User: The target is a bacterial plasmid stabilization system protein: MKINIRSSAIKDLKRIDKVNREKIHQKILLLKKFPNTSNIKKLTNFEPAYRLRAGCYRILFDVDGDVIEIGRILHRKNSY

The starting nanobody, numbered sequentially along its chain, is: QVQLQESGGGLVQAGGSLRLSCAASGTIHNIYRMGWYRQAPGKEREFVATIRSFGGTRYADSVKGRFTISRDNAKNTVYLQMNSLKPEDTAVYYCAVDDDFGVRRRGEFDYWGQGTQVTVSS

Backbone model:
């Protein structure tokens, strides 16, 4: 799987401290093994359809062929 | 803000073909999803097709094999090739676009076009 980080997710990352950004980056790299990646939830009736847990943060992504598209990175209290 | 302009609608006989276009203009950076919905008189707006940034498509069962969605990212334009048209395809067709990557319910889009009429006669 190829990973694409959208500008919306880059903006989200800029508001996150360095320690948590590094944890999030390591979790994003695990998506290269999708769907064989743990801590993923598929969201019914929503888009993007997938959520990856990274500590207190949620990585919202979609699957578009062989591309994992990282769209948002939100604190758990601002995400689903 | 994003403005959507549909074109390509019209009157066609059953079995015929039409190609719809929808161009997005205004303040655009990186459109995530584009799609087509339709509404027949007395009915609710229904899903037809969507296409994502890297070409992933989804179709309503009623149009699979007859309709093809495509996009030209350089022009911010989405197309719907409609083949083997039937009278039940008669509706106003609406273009829909997400310019931002947000968590949305299915069928919710940031921007909607004004619609273009497609009429299929028997």
């Amino acid at each position: 799987m190829k990973i694409n980080i959208r500008s919306s997710a880059i903006k989200d990352l800029k508001r996150i401290d360095k320690v948590n950004r590094e944890k999030i980056h390591q979790k994003i790299l695990l998506l290269k093994k999708f769907p064989n990646t743990s801590n993923i939830k598929k969201l019914t009736n929503f888009e993007p359809a997938y959520r990856l847990r990274a500590g207190c943060y949620r990585i919202l992504f979609d699957v578009d062929g062989d591309v994992i598209e990282i769209g948002r990175i939100l604190h758990r209290k601002n995400s689903y | 803000q994003v403005q959507l302009q549909e074109s390509g609608g019209g009157l066609v006989q059953a079995g015929g073909s039409l190609r719809l276009s929808c161009a997005a203009s205004g303040t655009i950076h990186n459109i995530y999803r584009m799609g087509w919905y339709r509404q027949a008189p007395g009915k609710e707006r229904e899903f037809v097709a969507t296409i994502r940034s890297f070409g992933g498509t989804r179709y309503a069962d009623s149009v699979k094999g007859r309709f093809t969605i495509s996009r030209d990212n350089a022009k911010n334009t989405v197309y719907l090739q409609m083949n083997s048209l039937k009278p039940e395809d008669t509706a106003v067709y609406y273009c829909a676009v997400d310019d931002d990557f947000g968590v949305r319910r299915r069928g919710e889009f940031d921007y909607w076009g004004q619609g273009t009429q497609v009429t299929v006669s028997s």

Advisor: Every structure and binding effect discussed here is computed rather than measured.

User: What happens with proline in place of Asp99 and methionine in place of Phe101, in the binder's CDR3? Asp99 has no lasting contact, while Phe101 rests against target Arg6, Pro48, Phe61, Asp62, Glu69 and Gly71.

Advisor: The pair is predicted to be helpful and becomes the reference, the best design so far. Met101 keeps those contacts except Phe61 and Asp62. Target Arg6 gains a hydrogen bond to Pro99's backbone and a salt bridge to binder Asp100, so proline may shape the loop to suit it.

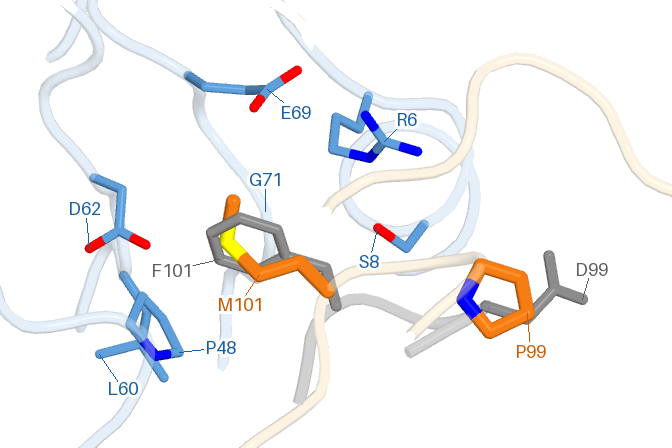
Proline in place of Asp99 and methionine in place of Phe101 near target Arg6 and Pro48, with old side chains gray, new ones orange and target residues blue. Dashes in these pictures mark polar contacts in a single prediction; the discussion ignores those that don't recur across predictions.

User: What about tyrosine in place of Gly102 and methionine in place of Val103? The glycine grazes target Glu47 and Pro48, and the valine leans on target Tyr80.

Advisor: They are predicted to be harmless, with no real gain, so the reference stays. Tyr102 only skims the surface, and Met103 exchanges Tyr80 for target Phe46 and Leu60, probably an even hydrophobic trade.

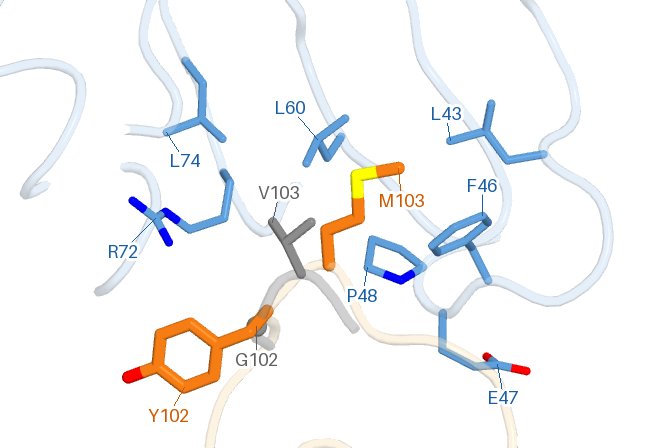
Tyrosine in place of Gly102 and methionine in place of Val103, near target Phe46 and Leu60.

User: In CDR2, Arg52 forms salt bridges with target Glu47 and Asp62, and Ser53 hydrogen-bonds to target Glu69. How about lysine in place of Arg52 and arginine in place of Ser53?

Advisor: This candidate is predicted to be helpful, and both mutations carry forward. Lys52 keeps both bridges. Arg53 adds one to Glu69 and a backbone hydrogen bond to target Asp64. Extra positive charge likely suits this acidic patch, despite target Arg6 nearby.

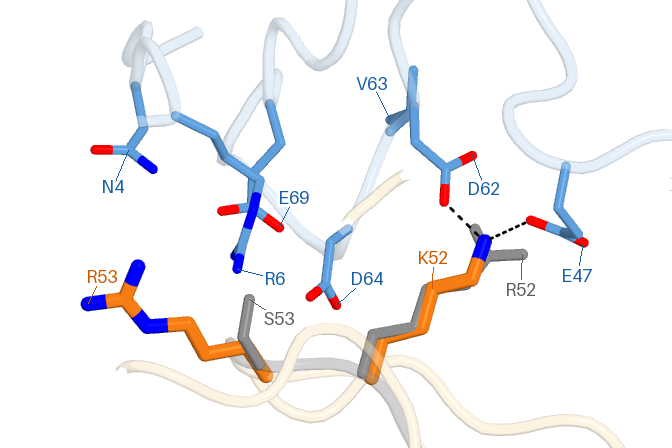
Lysine in place of Arg52 and arginine in place of Ser53, near target Asp62 and Glu69.

User: And threonine in place of Gly56, whose backbone hydrogen-bonds to target Asp64?

Advisor: On its own, this mutation is predicted to be helpful, and it joins the reference. Thr56 retains that bond, presses against Asp64, and adds hydrogen bonds to Asp64 and the backbone of target Gly65. Its hydroxyl probably secures a spot that glycine could hold only by its backbone.

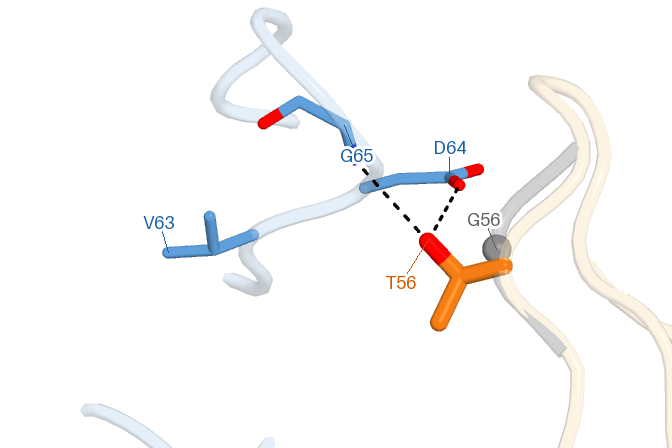
Threonine in place of Gly56, beside target Asp64 and Gly65.

User: Consider valine in place of Phe54 and tyrosine in place of Arg106. Phe54 covers target Asp64, Val67 and Glu69. Arg106 bonds backbone to backbone with target Asn45 and bridges to target Glu47.

Advisor: Together they are predicted to be harmful and are dropped. Val54 falls short of Glu69, while Tyr106 gains target Phe46 but loses the salt bridge. The reduced coverage may matter, though neither mutation is isolated.

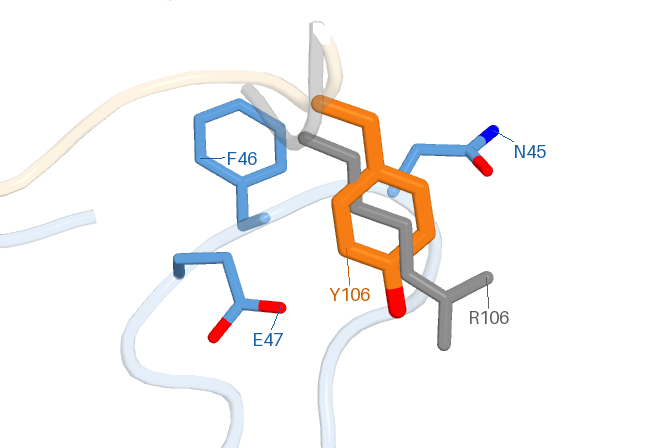
Tyrosine in place of Arg106, beside target Asn45, Phe46 and Glu47.

User: What of lysine in place of Phe54, asparagine in place of Gly55, leucine in place of Val103 and isoleucine in place of Arg106? Gly55 brushes target Asp64, and the others sit as before.

Advisor: The set is predicted to be very harmful, leaving the reference unchanged. Leu103 adds target Leu60, Arg72 and Leu74, and Asn55 adds nothing. Lys54 loses target Glu69 and Ile106 loses target Glu47, which may outweigh leucine's extra packing.

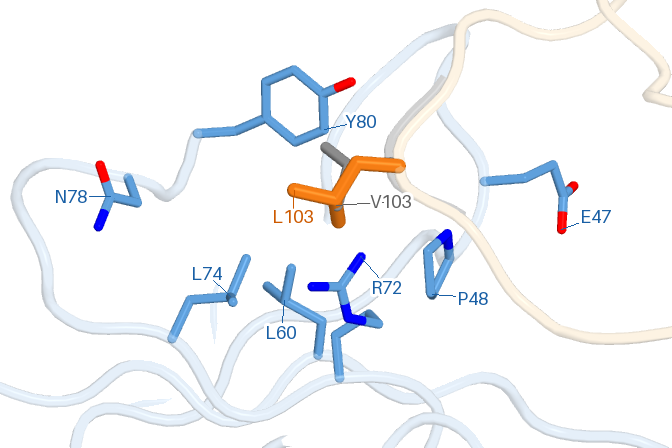
Leucine in place of Val103, near target Leu60, Leu74 and Tyr80.

User: How about proline in place of Lys52, asparagine in place of Phe54, glutamine in place of Gly55 and tyrosine in place of Arg105? The first three face the target's acidic patch, and Arg105 lies against target Phe46.

Advisor: These are predicted to be severely harmful and are discarded. No reliable bound arrangement emerges, so new contacts cannot be read. Removing both lysine's charge and phenylalanine's ring might undo CDR2's grip.

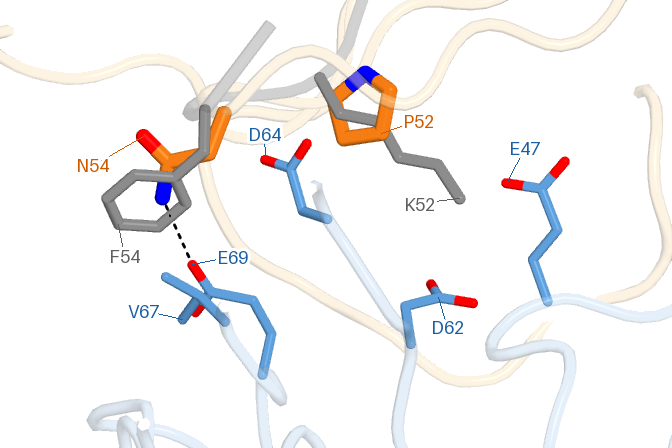
Proline in place of Lys52 and asparagine in place of Phe54, with target Asp62 and Asp64.

User: Take tyrosine in place of Arg33, a CDR1 residue touching target Glu47, with valine in place of Phe54, which spans target Asp64, Val67 and Glu69.

Advisor: That combination is predicted to be strongly harmful, and the reference stands. Tyr33 hydrogen-bonds to Glu47 and target Asp62, but binder Lys52 loses its Glu47 bridge, and Val54 touches only Asp64. Both candidates with Val54 fare poorly, suggesting it is too small.

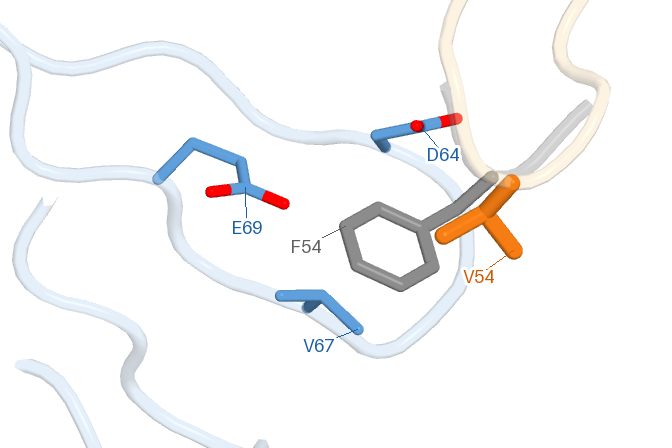
Valine in place of Phe54, near target Asp64, Val67 and Glu69.

User: What about lysine in place of Arg33, tyrosine in place of Phe54, alanine in place of Pro99 and isoleucine in place of Arg106? Pro99's backbone bonds to target Arg6, both arginines meet target Glu47, and Phe54 sits as before.

Advisor: The group is predicted to be harmless, changing too little to replace the reference. Tyr54 and Ala99 preserve their predecessors' contacts. Lys33 gains a Glu47 salt bridge as Ile106 gives one up, and binder Arg53 loses its bridge to target Glu69. Keeping a ring at 54 may explain the tolerance.

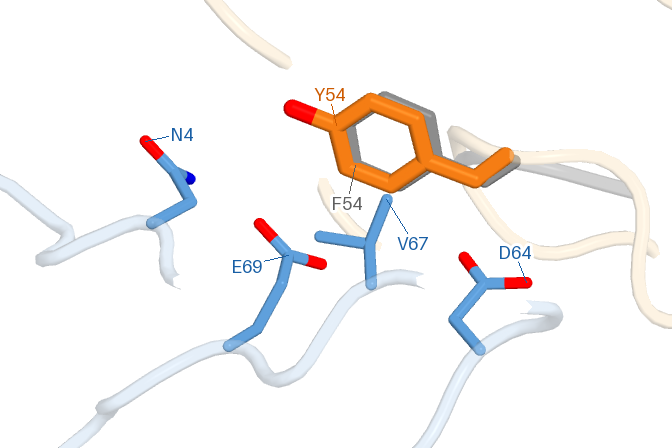
Tyrosine in place of Phe54, near target Val67 and Glu69.

User: And glutamate in place of Phe54, arginine in place of Gly102, tryptophan in place of Val103 and phenylalanine in place of Arg106? The old residues respectively cover target Glu69, graze target Arg72, touch target Tyr80 and bridge to target Glu47.

Advisor: This mix is predicted to be very harmful and is set aside. Trp103 spreads widely across the target's hydrophobic patch, while Arg102 hardly engages. Glu54 brings negative charge near Glu69, and the salt bridges from binder positions 53 and 106 disappear. Repulsion plausibly contributes.

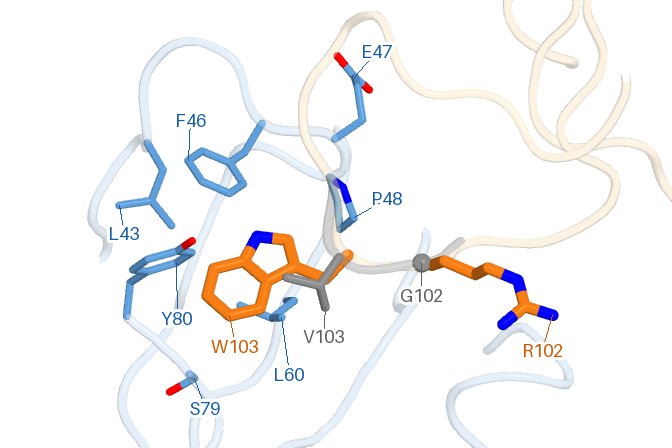
Arginine in place of Gly102 and tryptophan in place of Val103, near target Phe46, Leu60 and Tyr80.

User: How do histidine in place of Gly102 and leucine in place of Val103 fare? The glycine still only grazes the target, and the valine rests on target Tyr80.

Advisor: They are predicted to be helpful and enter the reference. His102 hydrogen-bonds to target Arg72, which neither tyrosine nor arginine managed, and Leu103 spans target Phe46 and Tyr80. These gains seem to outweigh binder Asp100 losing its bonds to target Arg6 and Ser7.

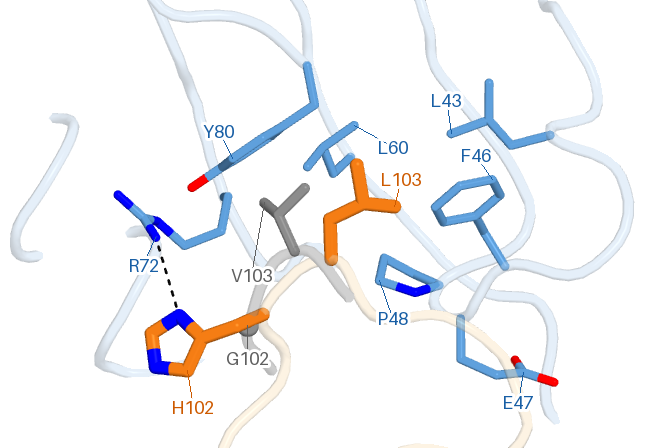
Histidine in place of Gly102 and leucine in place of Val103, near target Phe46, Arg72 and Tyr80.

User: What about alanine in place of Arg33, which touches target Glu47, and alanine in place of Pro99, whose backbone bonds to target Arg6?

Advisor: The two are predicted to be highly harmful and are not kept. Ala99 retains the bond, but Ala33 has no stable contact, and binder Arg106 packs less against Glu47. Since Ala99 was tolerated earlier, lost bulk at 33 is the likelier cause, though unproven.

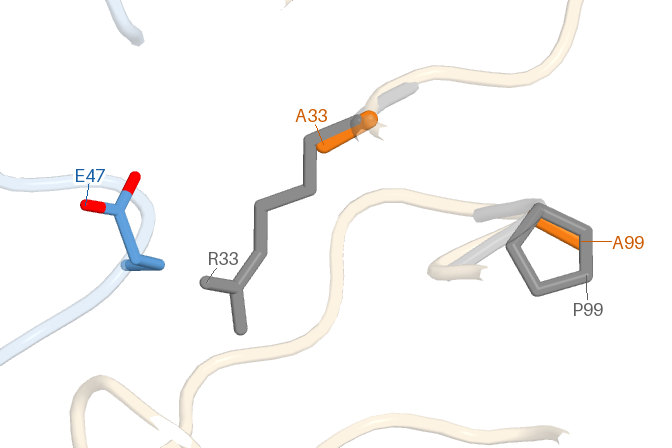
Alanines in place of Arg33 and Pro99, with target Glu47.

User: Consider arginine in place of Tyr32 and tyrosine in place of Phe54. Tyr32 rests on and hydrogen-bonds to target Asp62, while Phe54 covers target Asp64, Val67 and Glu69.

Advisor: This pairing is predicted to be very harmful, so the reference holds. Arg32 bridges to Asp62 and target Glu47, and Tyr54 keeps the ring's contacts. However, binder Arg53 loses its Glu69 bridge, and binder His102 its bond to target Arg72. Tyr54 was tolerated before, so suspicion falls on replacing Tyr32.

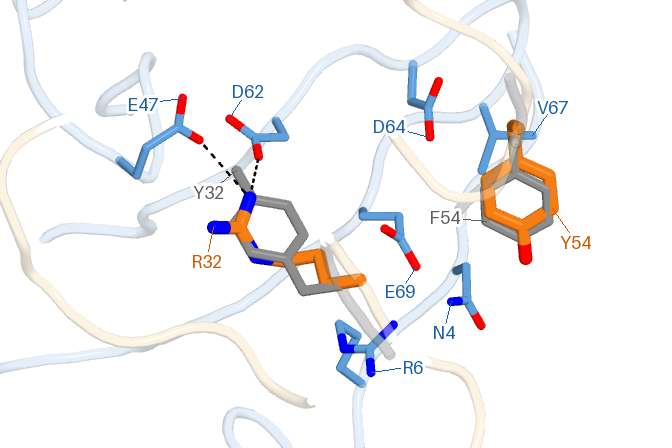
Arginine in place of Tyr32 and tyrosine in place of Phe54, near target Glu47, Asp62 and Glu69.

User: And tryptophan in place of His29, which skims target Arg6, with aspartate in place of Arg105, which lies against target Phe46?

Advisor: Those mutations are predicted to be harmful and are left out. Trp29 stays marginal, Asp105 scarcely reaches Phe46, and binder Arg106 loses its bridge to target Glu47. A short, acidic side chain probably covers that aromatic ring poorly.

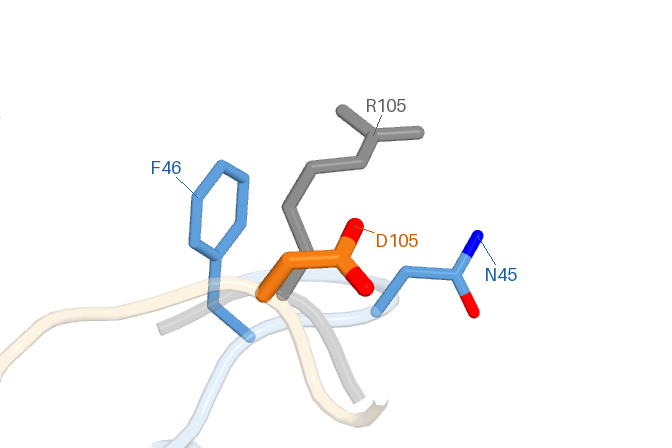
Aspartate in place of Arg105, beside target Asn45 and Phe46.

User: What of histidine in place of Met101 and leucine in place of Arg106? Met101 now contacts target Arg6, Pro48, Asp62, Glu69 and Gly71, while Arg106 holds target Asn45 and Glu47.

Advisor: The candidate is predicted to be strongly harmful and is not adopted. His101 hydrogen-bonds to Arg6 but loses Asp62, Leu106 cannot form the salt bridge, and binder His102 loses its bond to target Arg72. Similar isoleucine was tolerated at 106 once, so a polar ring at 101 may be the poorer fit.

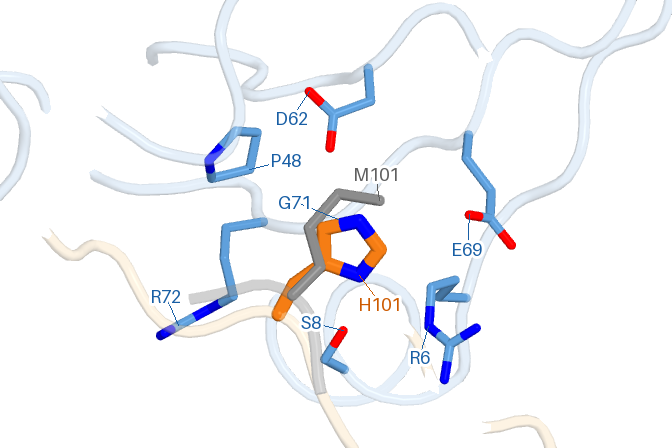
Histidine in place of Met101, near target Arg6, Pro48 and Asp62.

User: How about threonine in place of His29, proline in place of Ile31, leucine in place of Arg33 and asparagine in place of Asp98? His29 and Ile31 brush target Arg6, Arg33 touches target Glu47, and Asp98 has no lasting contact.

Advisor: As a group they are predicted to be helpful, and all carry forward. None of the new residues engages the target much. Binder Arg53 and Phe54 gain target Asn4, and binder Leu103 gains target Leu43, while binder Lys52 and Arg106 lose their Glu47 bridges. The loops may settle more favorably, but direct contacts do not explain the gain.

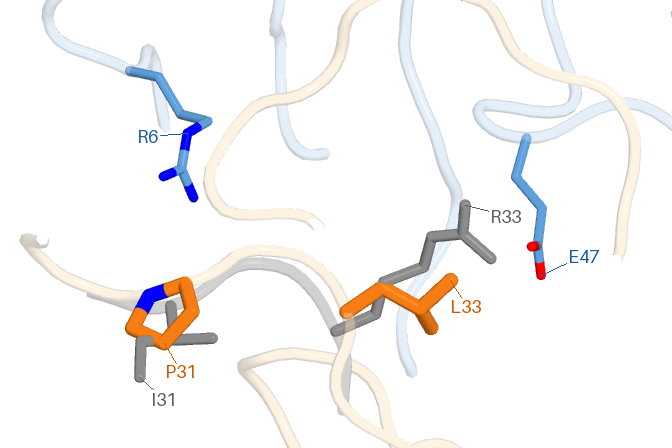
Proline in place of Ile31 and leucine in place of Arg33, with target Arg6 and Glu47.

User: Which design is best overall, and what does this target want?

Advisor: The latest reference is best, with a confidently modelled interface and predicted binding far better than at the start: QVQLQESGGGLVQAGGSLRLSCAASGTITNPYLMGWYRQAPGKEREFVATIKRFGTTRYADSVKGRFTISRDNAKNTVYLQMNSLKPEDTAVYYCAVNPDMHLRRRGEFDYWGQGTQVTVSS

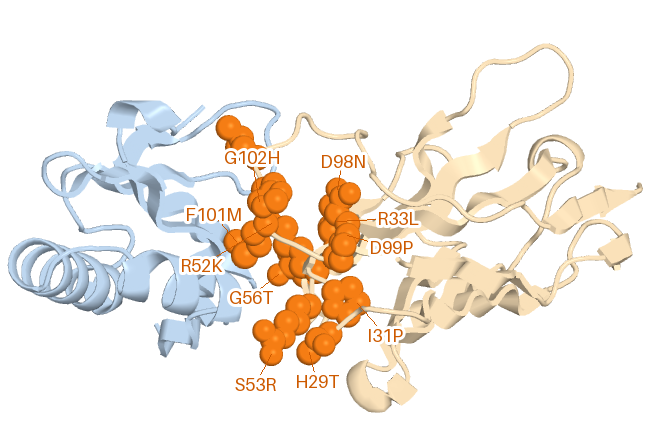
The final complex, with the target pale blue, the binder pale orange and side chains differing from the start as orange spheres.

At the target's acidic Asp62, Asp64 and Glu69, the predictions favor a binder with tyrosine at 32, positive residues at 52 and 53, an aromatic ring at 54 and threonine at 56. Only the threonine's benefit is isolated.

In CDR3, they favor proline at 99 with flexible, nonpolar methionine at 101 beside target Arg6 and Pro48, histidine at 102 for target Arg72, and leucine at 103 against target Leu43, Phe46 and Tyr80. Binder Arg105 covers Phe46, flanked by backbone bonds from 104 and 106 to target Glu47 and Asn45. Salt bridges to Glu47 appear dispensable.

The predictions disfavor candidates with a nonaromatic residue at binder position 54, arginine at 32, alanine at 33, histidine at 101 or aspartate at 105, although each came with other mutations.